# Fitting a helical minibinder to an ArsR family regulator

The target, an ArsR family transcriptional regulator from Alphaproteobacteria: MTRLTRTFAALSDDTRFALVDKLIRRGELSAGTLAAETEISAPAISRHLRVLREAGVITQRAQGTHRYYAANADALRAIHGWTMDHRAFWSGSLDRLDTLIALDPEGDDR

The starting design, an 82-residue minibinder: NKKREKLSKAYKKYKKSRKKVIKIALEIEKEGHPKKKDYKKLLKAMKKHKKAFDKLVDVLNILFVALEEREEEEDDDDDDDD

Predicted structure:
């Protein structure tokens, strides 16, 4: 739960969300390429990438003096699994409670 | 989907609605003998929270769809053992 909370916090910035989306679609990219393509300053890009990496949303690979970043598919699958589990839980819980309360024949779907 | 809804806004709504559900659930637990109207209040808050959760999922789905499209031939569903 704490790990998922940090992941949600990391993705809850429009810039970081867009960076992750780009990394998923483009694959591994350098910080320089990310800065050039997003119109975001190099210091801001570095800070965003650090937040994402520390939350486990992206991975970093060093090659010489360059650093490359990729989306962490395992982290994204964990979020996806969590959303599916919670959707199923809430749908079932809502259906049961709604049925118990709405004994009237004109029940509301919601 | 409505990809223009920002994740930060959807996440705030999700957190707020979750807090409301928890608050009502705790009030019911403290009552000892909660009435049908208390459970209707909980149901209403839970429906609002599910709506906020579904919206959060819709925004996140941009990333899940992108991941699925990228990995289409690999199939990352954990069961790709064949």

The site is largely helical. It includes the target's N-terminal residues around F8, D14 and F17, a middle stretch from A73 to R87, and a hydrophobic strip of W90, L94, L97 and I101 leading to an acidic tail. The binder lays its second helix along this surface, with support from its first.

All structures and binding effects described here are computed predictions, not measurements. Each mutant is made from, and compared with, the best binder so far, called the baseline.

## The length of the second helix

The first mutant combines K36->M and R70->H. Binder K36 rests against target I101, while R70 hydrogen-bonds to the backbone of target I24. The pair is expected to weaken binding, and the baseline stays. The mutant cannot be placed reliably on the target, so contacts offer no explanation.

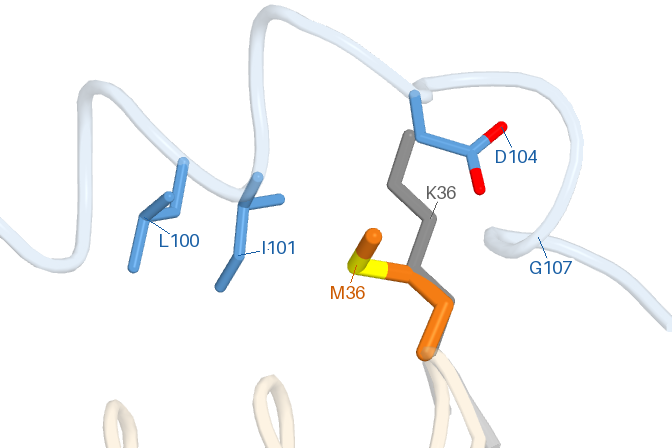
K36->M near target L100, I101, D104 and G107, with the old side chain gray, the new one orange and target residues blue. Dashes in these pictures mark polar contacts in a single prediction; the discussion ignores those that don't recur across predictions.

Next come Y39->L and K50->I, where the tyrosine touches target I101 and the lysine target S91 and L94. The result is predicted to be a far tighter binder and becomes the baseline. L39 meets target L97, L100 and I101, and I50 meets target R87, W90 and L94. Binder Y14 also gains a hydrogen bond to target H86. Aliphatic side chains probably suit this greasy strip, although neither mutation can be credited alone.

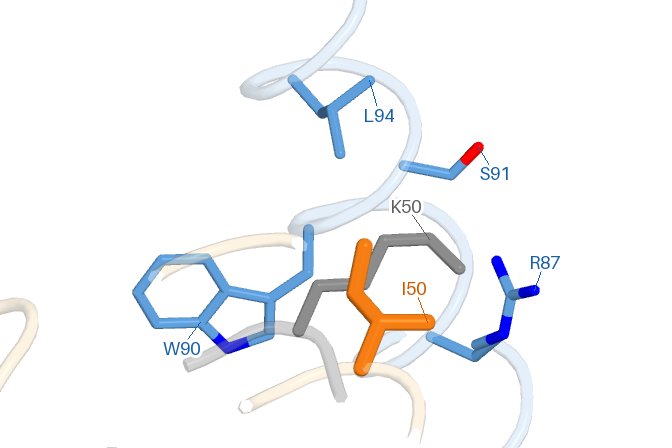
K50->I beside target R87, W90, S91 and L94.

F53->M and R70->F replace a ring lying against target F8, T83, H86 and R87, and an arginine skimming target I24 through G27. With them, the modelled hold loosens greatly. M53 keeps only target H86 and R87, and F70 just brushes target I24. Losing the broad ring may be responsible, but its effect is not isolated.

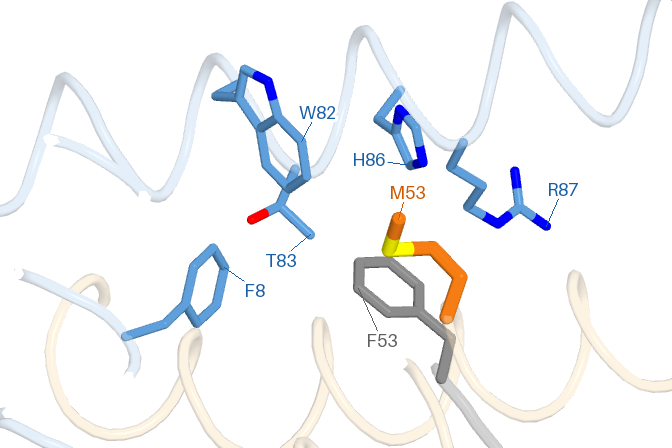
F53->M among target F8, W82, T83, H86 and R87.

K36->R alters a lysine touching target I101 and G107. The prediction is a loss in affinity. Yet arginine adds hydrogen bonds to the target backbone at I101, D104 and D108, plus a salt bridge to target D109. These contacts do not explain the loss, a reminder that a busier interface need not be a better one.

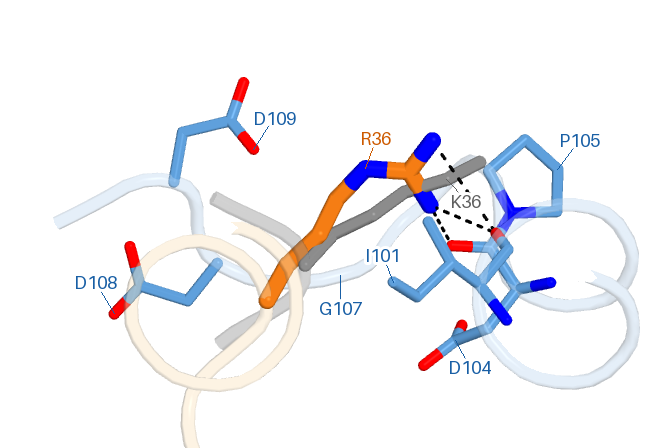
K36->R with target I101 and tail residues including D104, D108 and D109.

## The N-terminal patch and the surroundings of target W90

S8->E is paired with E71->D. The serine hydrogen-bonds to target D14, and the glutamate forms a salt bridge with target R77. The mutations are expected to weaken binding sharply. D71 keeps the bridge, but E8 leaves target D14 for S12. Lost hydrogen bonding and repulsion between carboxylates are plausible causes, though D71 may contribute.

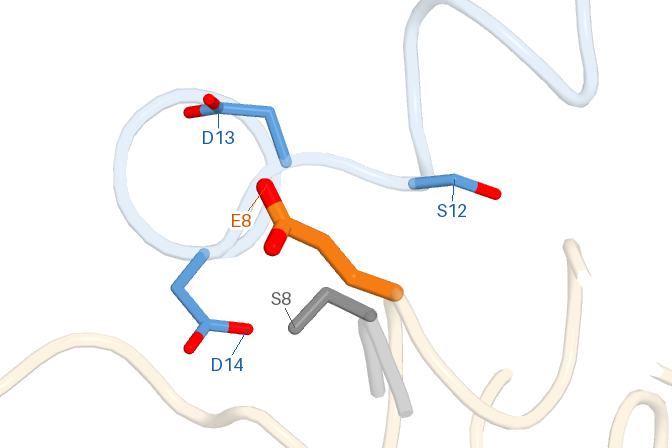
S8->E beside target S12, D13 and D14.

H49->W and F53->L change a histidine hydrogen-bonded to target W90 and the ring spanning target F8, T83, H86 and R87. The resulting binder is computed to be much looser than the baseline. W49 touches target H86 and W90 without the hydrogen bond. L53, like methionine earlier, loses target F8 and T83, which suggests that the ring's reach matters.

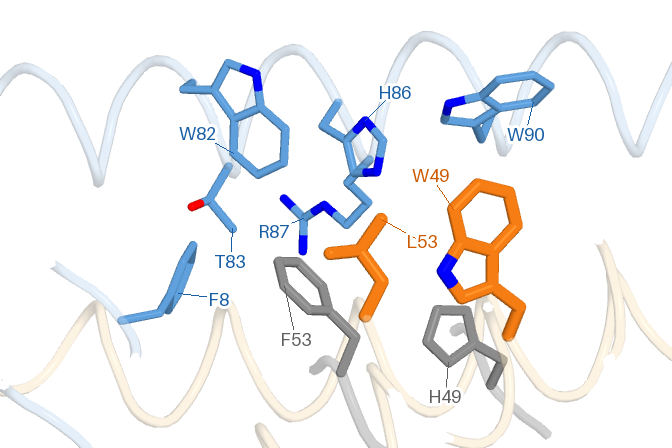
F53->L and H49->W among target F8, W82, T83, H86, R87 and W90.

L7->Y enlarges a residue that sits against target S12 and F17 and makes a backbone hydrogen bond to target D14. The predicted hold loosens. Tyrosine reaches target L11 and hydrogen-bonds to the backbone of target F8, but the D14 bond disappears. The larger ring may shift the binder's first helix.

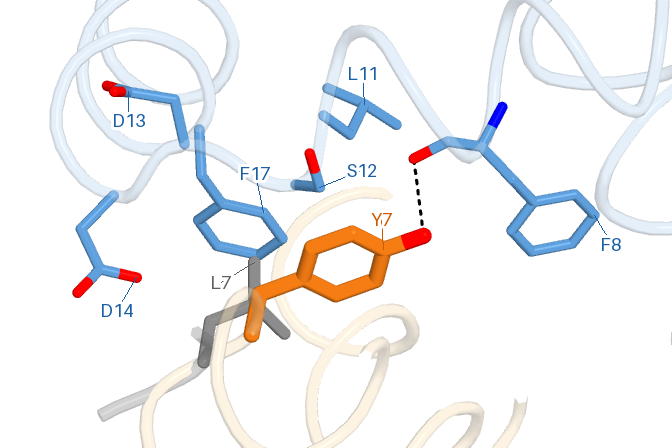
L7->Y near target F8, L11, S12, D14 and F17.

S8->Y changes only the serine bonded to target D14. The computed outcome is lower affinity. Like glutamate, tyrosine lies against target S12 and gives up D14. Since tyrosine is neutral, the likely shared problem is bulk or lost hydrogen bonding.

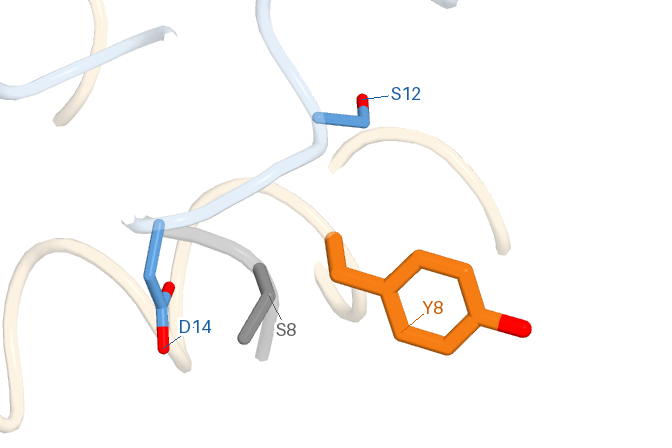
S8->Y beside target S12 and D14.

## The flanks and the hydrophobic strip

K36->I and L67->G act at opposite ends of the interface, where the lysine touches target I101 and G107 and the leucine touches target A73. They are expected to weaken binding greatly. No dependable bound structure emerges. Glycine removes a side chain and tends to destabilize helices, but its role here is conjecture.

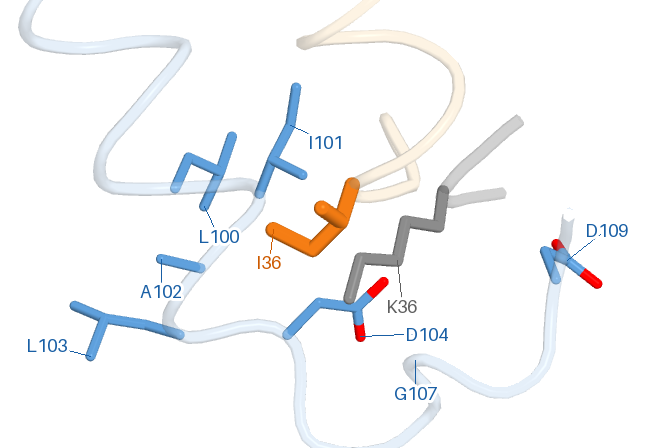
K36->I, laid onto the earlier design's pose, near target L100 through D104, G107 and D109.

L42->S and H49->A shrink residues that contact target L97 and W90, respectively. The mutant is predicted to be a looser binder than the baseline. S42 scarcely reaches target L97, and A49 still touches target W90 but cannot make the histidine's hydrogen bond. Thinner coverage of the strip is a likely cause.

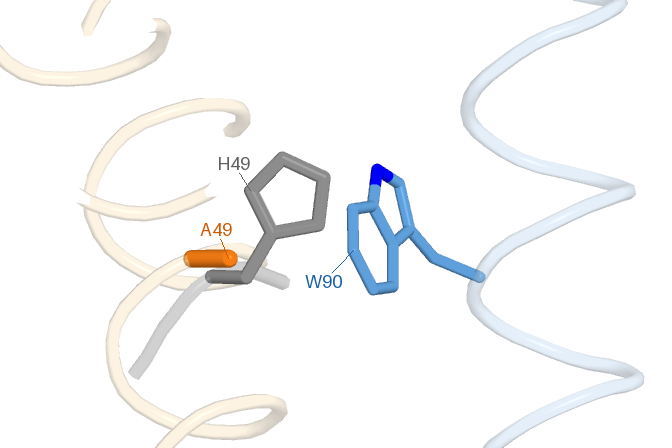
H49->A beside target W90, with the old binder laid onto the new pose.

V21->M and F64->Q replace a valine against target W90 and a phenylalanine against target I79 and H80. With both, the modelled hold loosens markedly. The mutant's placement is uncertain, so neither crowding by methionine nor the polarity of glutamine can be established as the cause.

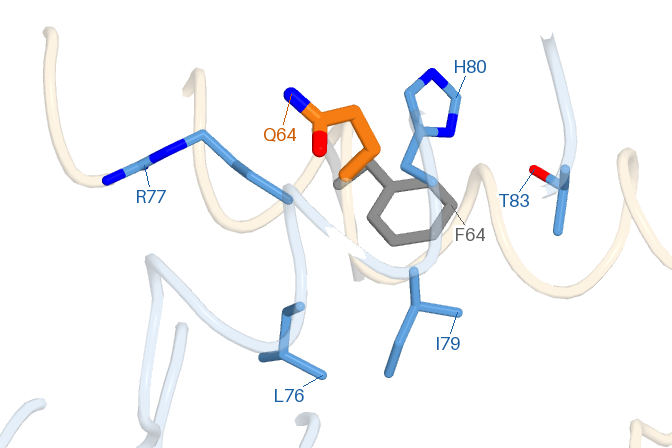
F64->Q near target L76, R77, I79, H80 and T83.

L43->R puts a charge where leucine lies across target L94, L97 and I101. The prediction is a gain in affinity, and this mutant becomes the baseline. Arginine keeps those contacts and adds a salt bridge to target D98. Its hydrocarbon stem probably stands in for leucine while its tip pairs with the acid bordering the strip.

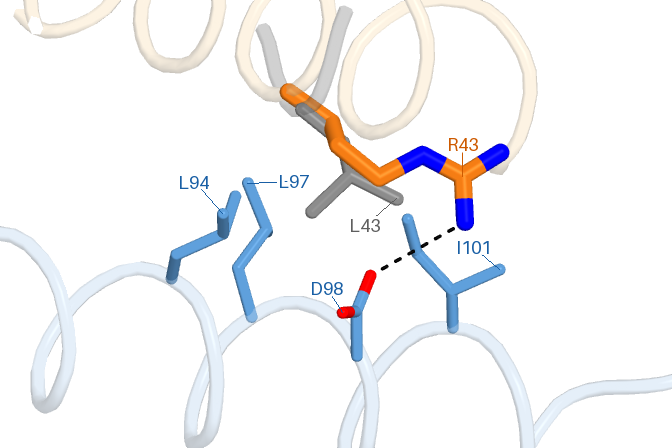
L43->R with target L94, L97, D98 and I101.

## Around target F17 and H80

S8->K comes with F64->Y. In this baseline the serine only grazes target S12, while the phenylalanine contacts target I79 and H80. The pair is expected to weaken binding. K8 rests on target S12, Y64 trades target I79 for R77, and binder L7 loses its backbone bond to target D14. Disturbance at either site could account for the result.

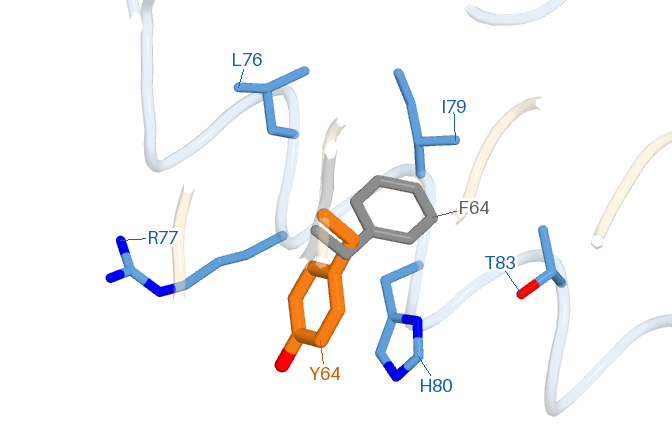
F64->Y near target L76, R77, I79, H80 and T83.

K47->W and I62->Y introduce aromatic rings at positions touching target L94 and F17, respectively. The resulting binder is computed to be far looser. W47 retains target L94, but Y62 makes only glancing contact with target F17 and R25, and binder Y14 and F53 both lose target F8. The added bulk may unsettle how the helices sit.

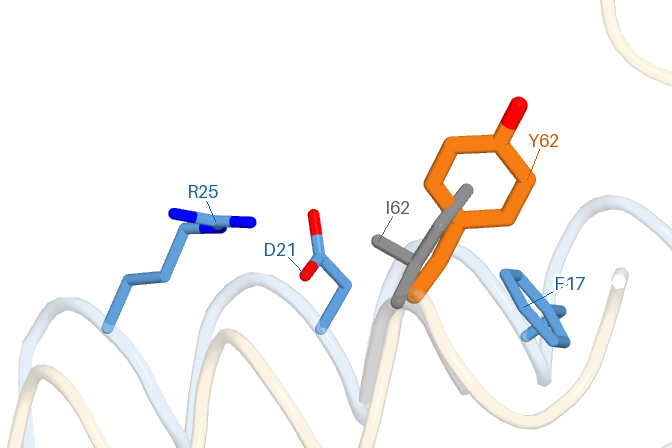
I62->Y beside target F17, D21 and R25.

L63->I moves the branch point of a side chain nestled among target L11, F17, D21 and I24. The predicted hold loosens. Isoleucine keeps target F17 and I24 and gains L76, but loses L11 and D21. As the two residues are similarly hydrophobic, shape probably makes the difference.

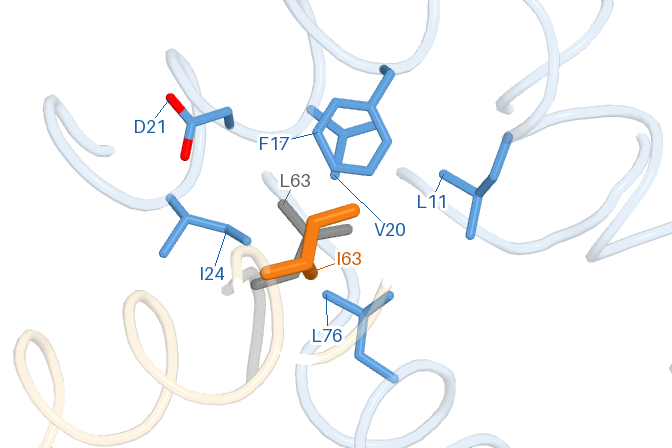
L63->I among target L11, F17, V20, D21, I24 and L76.

## Either side of target L94

R43->M replaces the arginine that covers target L94, L97 and I101 and pairs with target D98. The computed result is a loss in affinity. Methionine touches the same residues but forms no salt bridge. Both it and leucine fall behind arginine, supporting the inference that charge helps here.

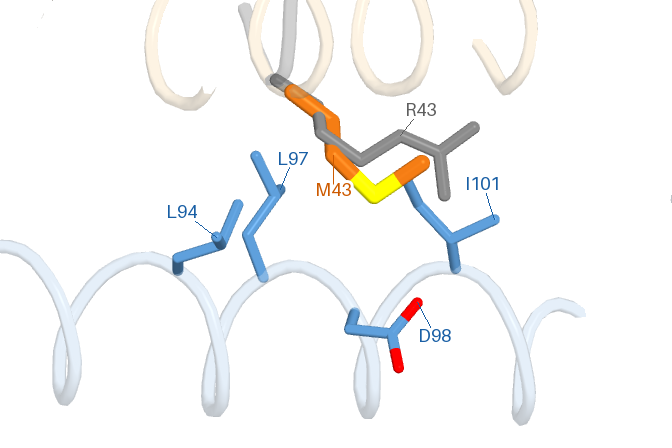
R43->M with target L94, L97, D98 and I101.

I50->T puts a smaller, polar residue where isoleucine meets target W90 and L94. It is expected to weaken binding. Threonine hardly reaches either partner, and binder R43 also loses target L94. This position appears to need nonpolar bulk.

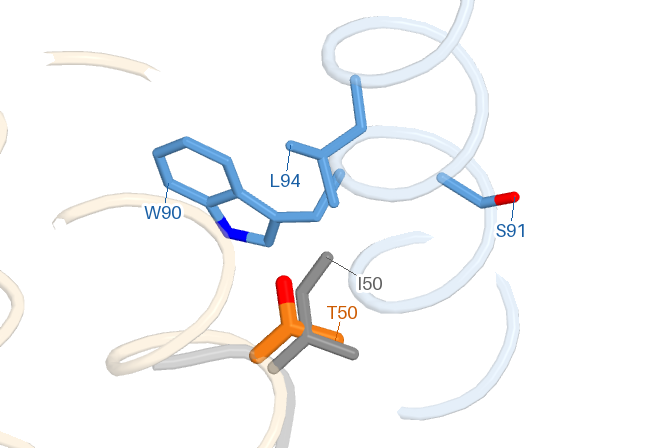
I50->T beside target W90, S91 and L94.

## The whole interface

The best design carries Y39->L, L43->R and K50->I, and is predicted to bind far better than the starting design.

Its sequence: NKKREKLSKAYKKYKKSRKKVIKIALEIEKEGHPKKKDLKKLRKAMKKHIKAFDKLVDVLNILFVALEEREEEEDDDDDDDD

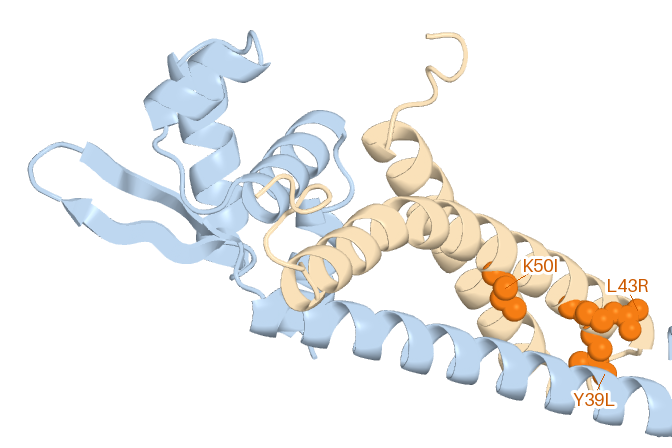
The final complex, with the target pale blue, the binder pale orange and side chains that differ from the start as orange spheres.

Along the target's strip from W90 to I101, the predictions favor aliphatic packing by binder L39, L42 and I50, with R43 both covering the strip and pairing with target D98. In the middle of the site, they favor keeping binder H49 beside target W90, F53 between target F8 and R87, and F64 against target I79 and H80. The evidence for L39, L42, H49, F53 and F64 comes only from paired mutations. Near target D14 and F17, single mutations support leucine at binder positions 7 and 63 and a small serine at 8. Beside the acidic tail, lysine is preferred to arginine at binder position 36.

The predictions argue against larger side chains at binder positions 7 and 8, a small polar residue at 50, loss of the positive charge at 43 and isoleucine at 63. Less certainly, they also disfavor added aromatic bulk at 47 and 62 together, and glycine at 67. Overall, they favor closely fitted hydrophobic side chains, with a complementary charge at the edge of the strip.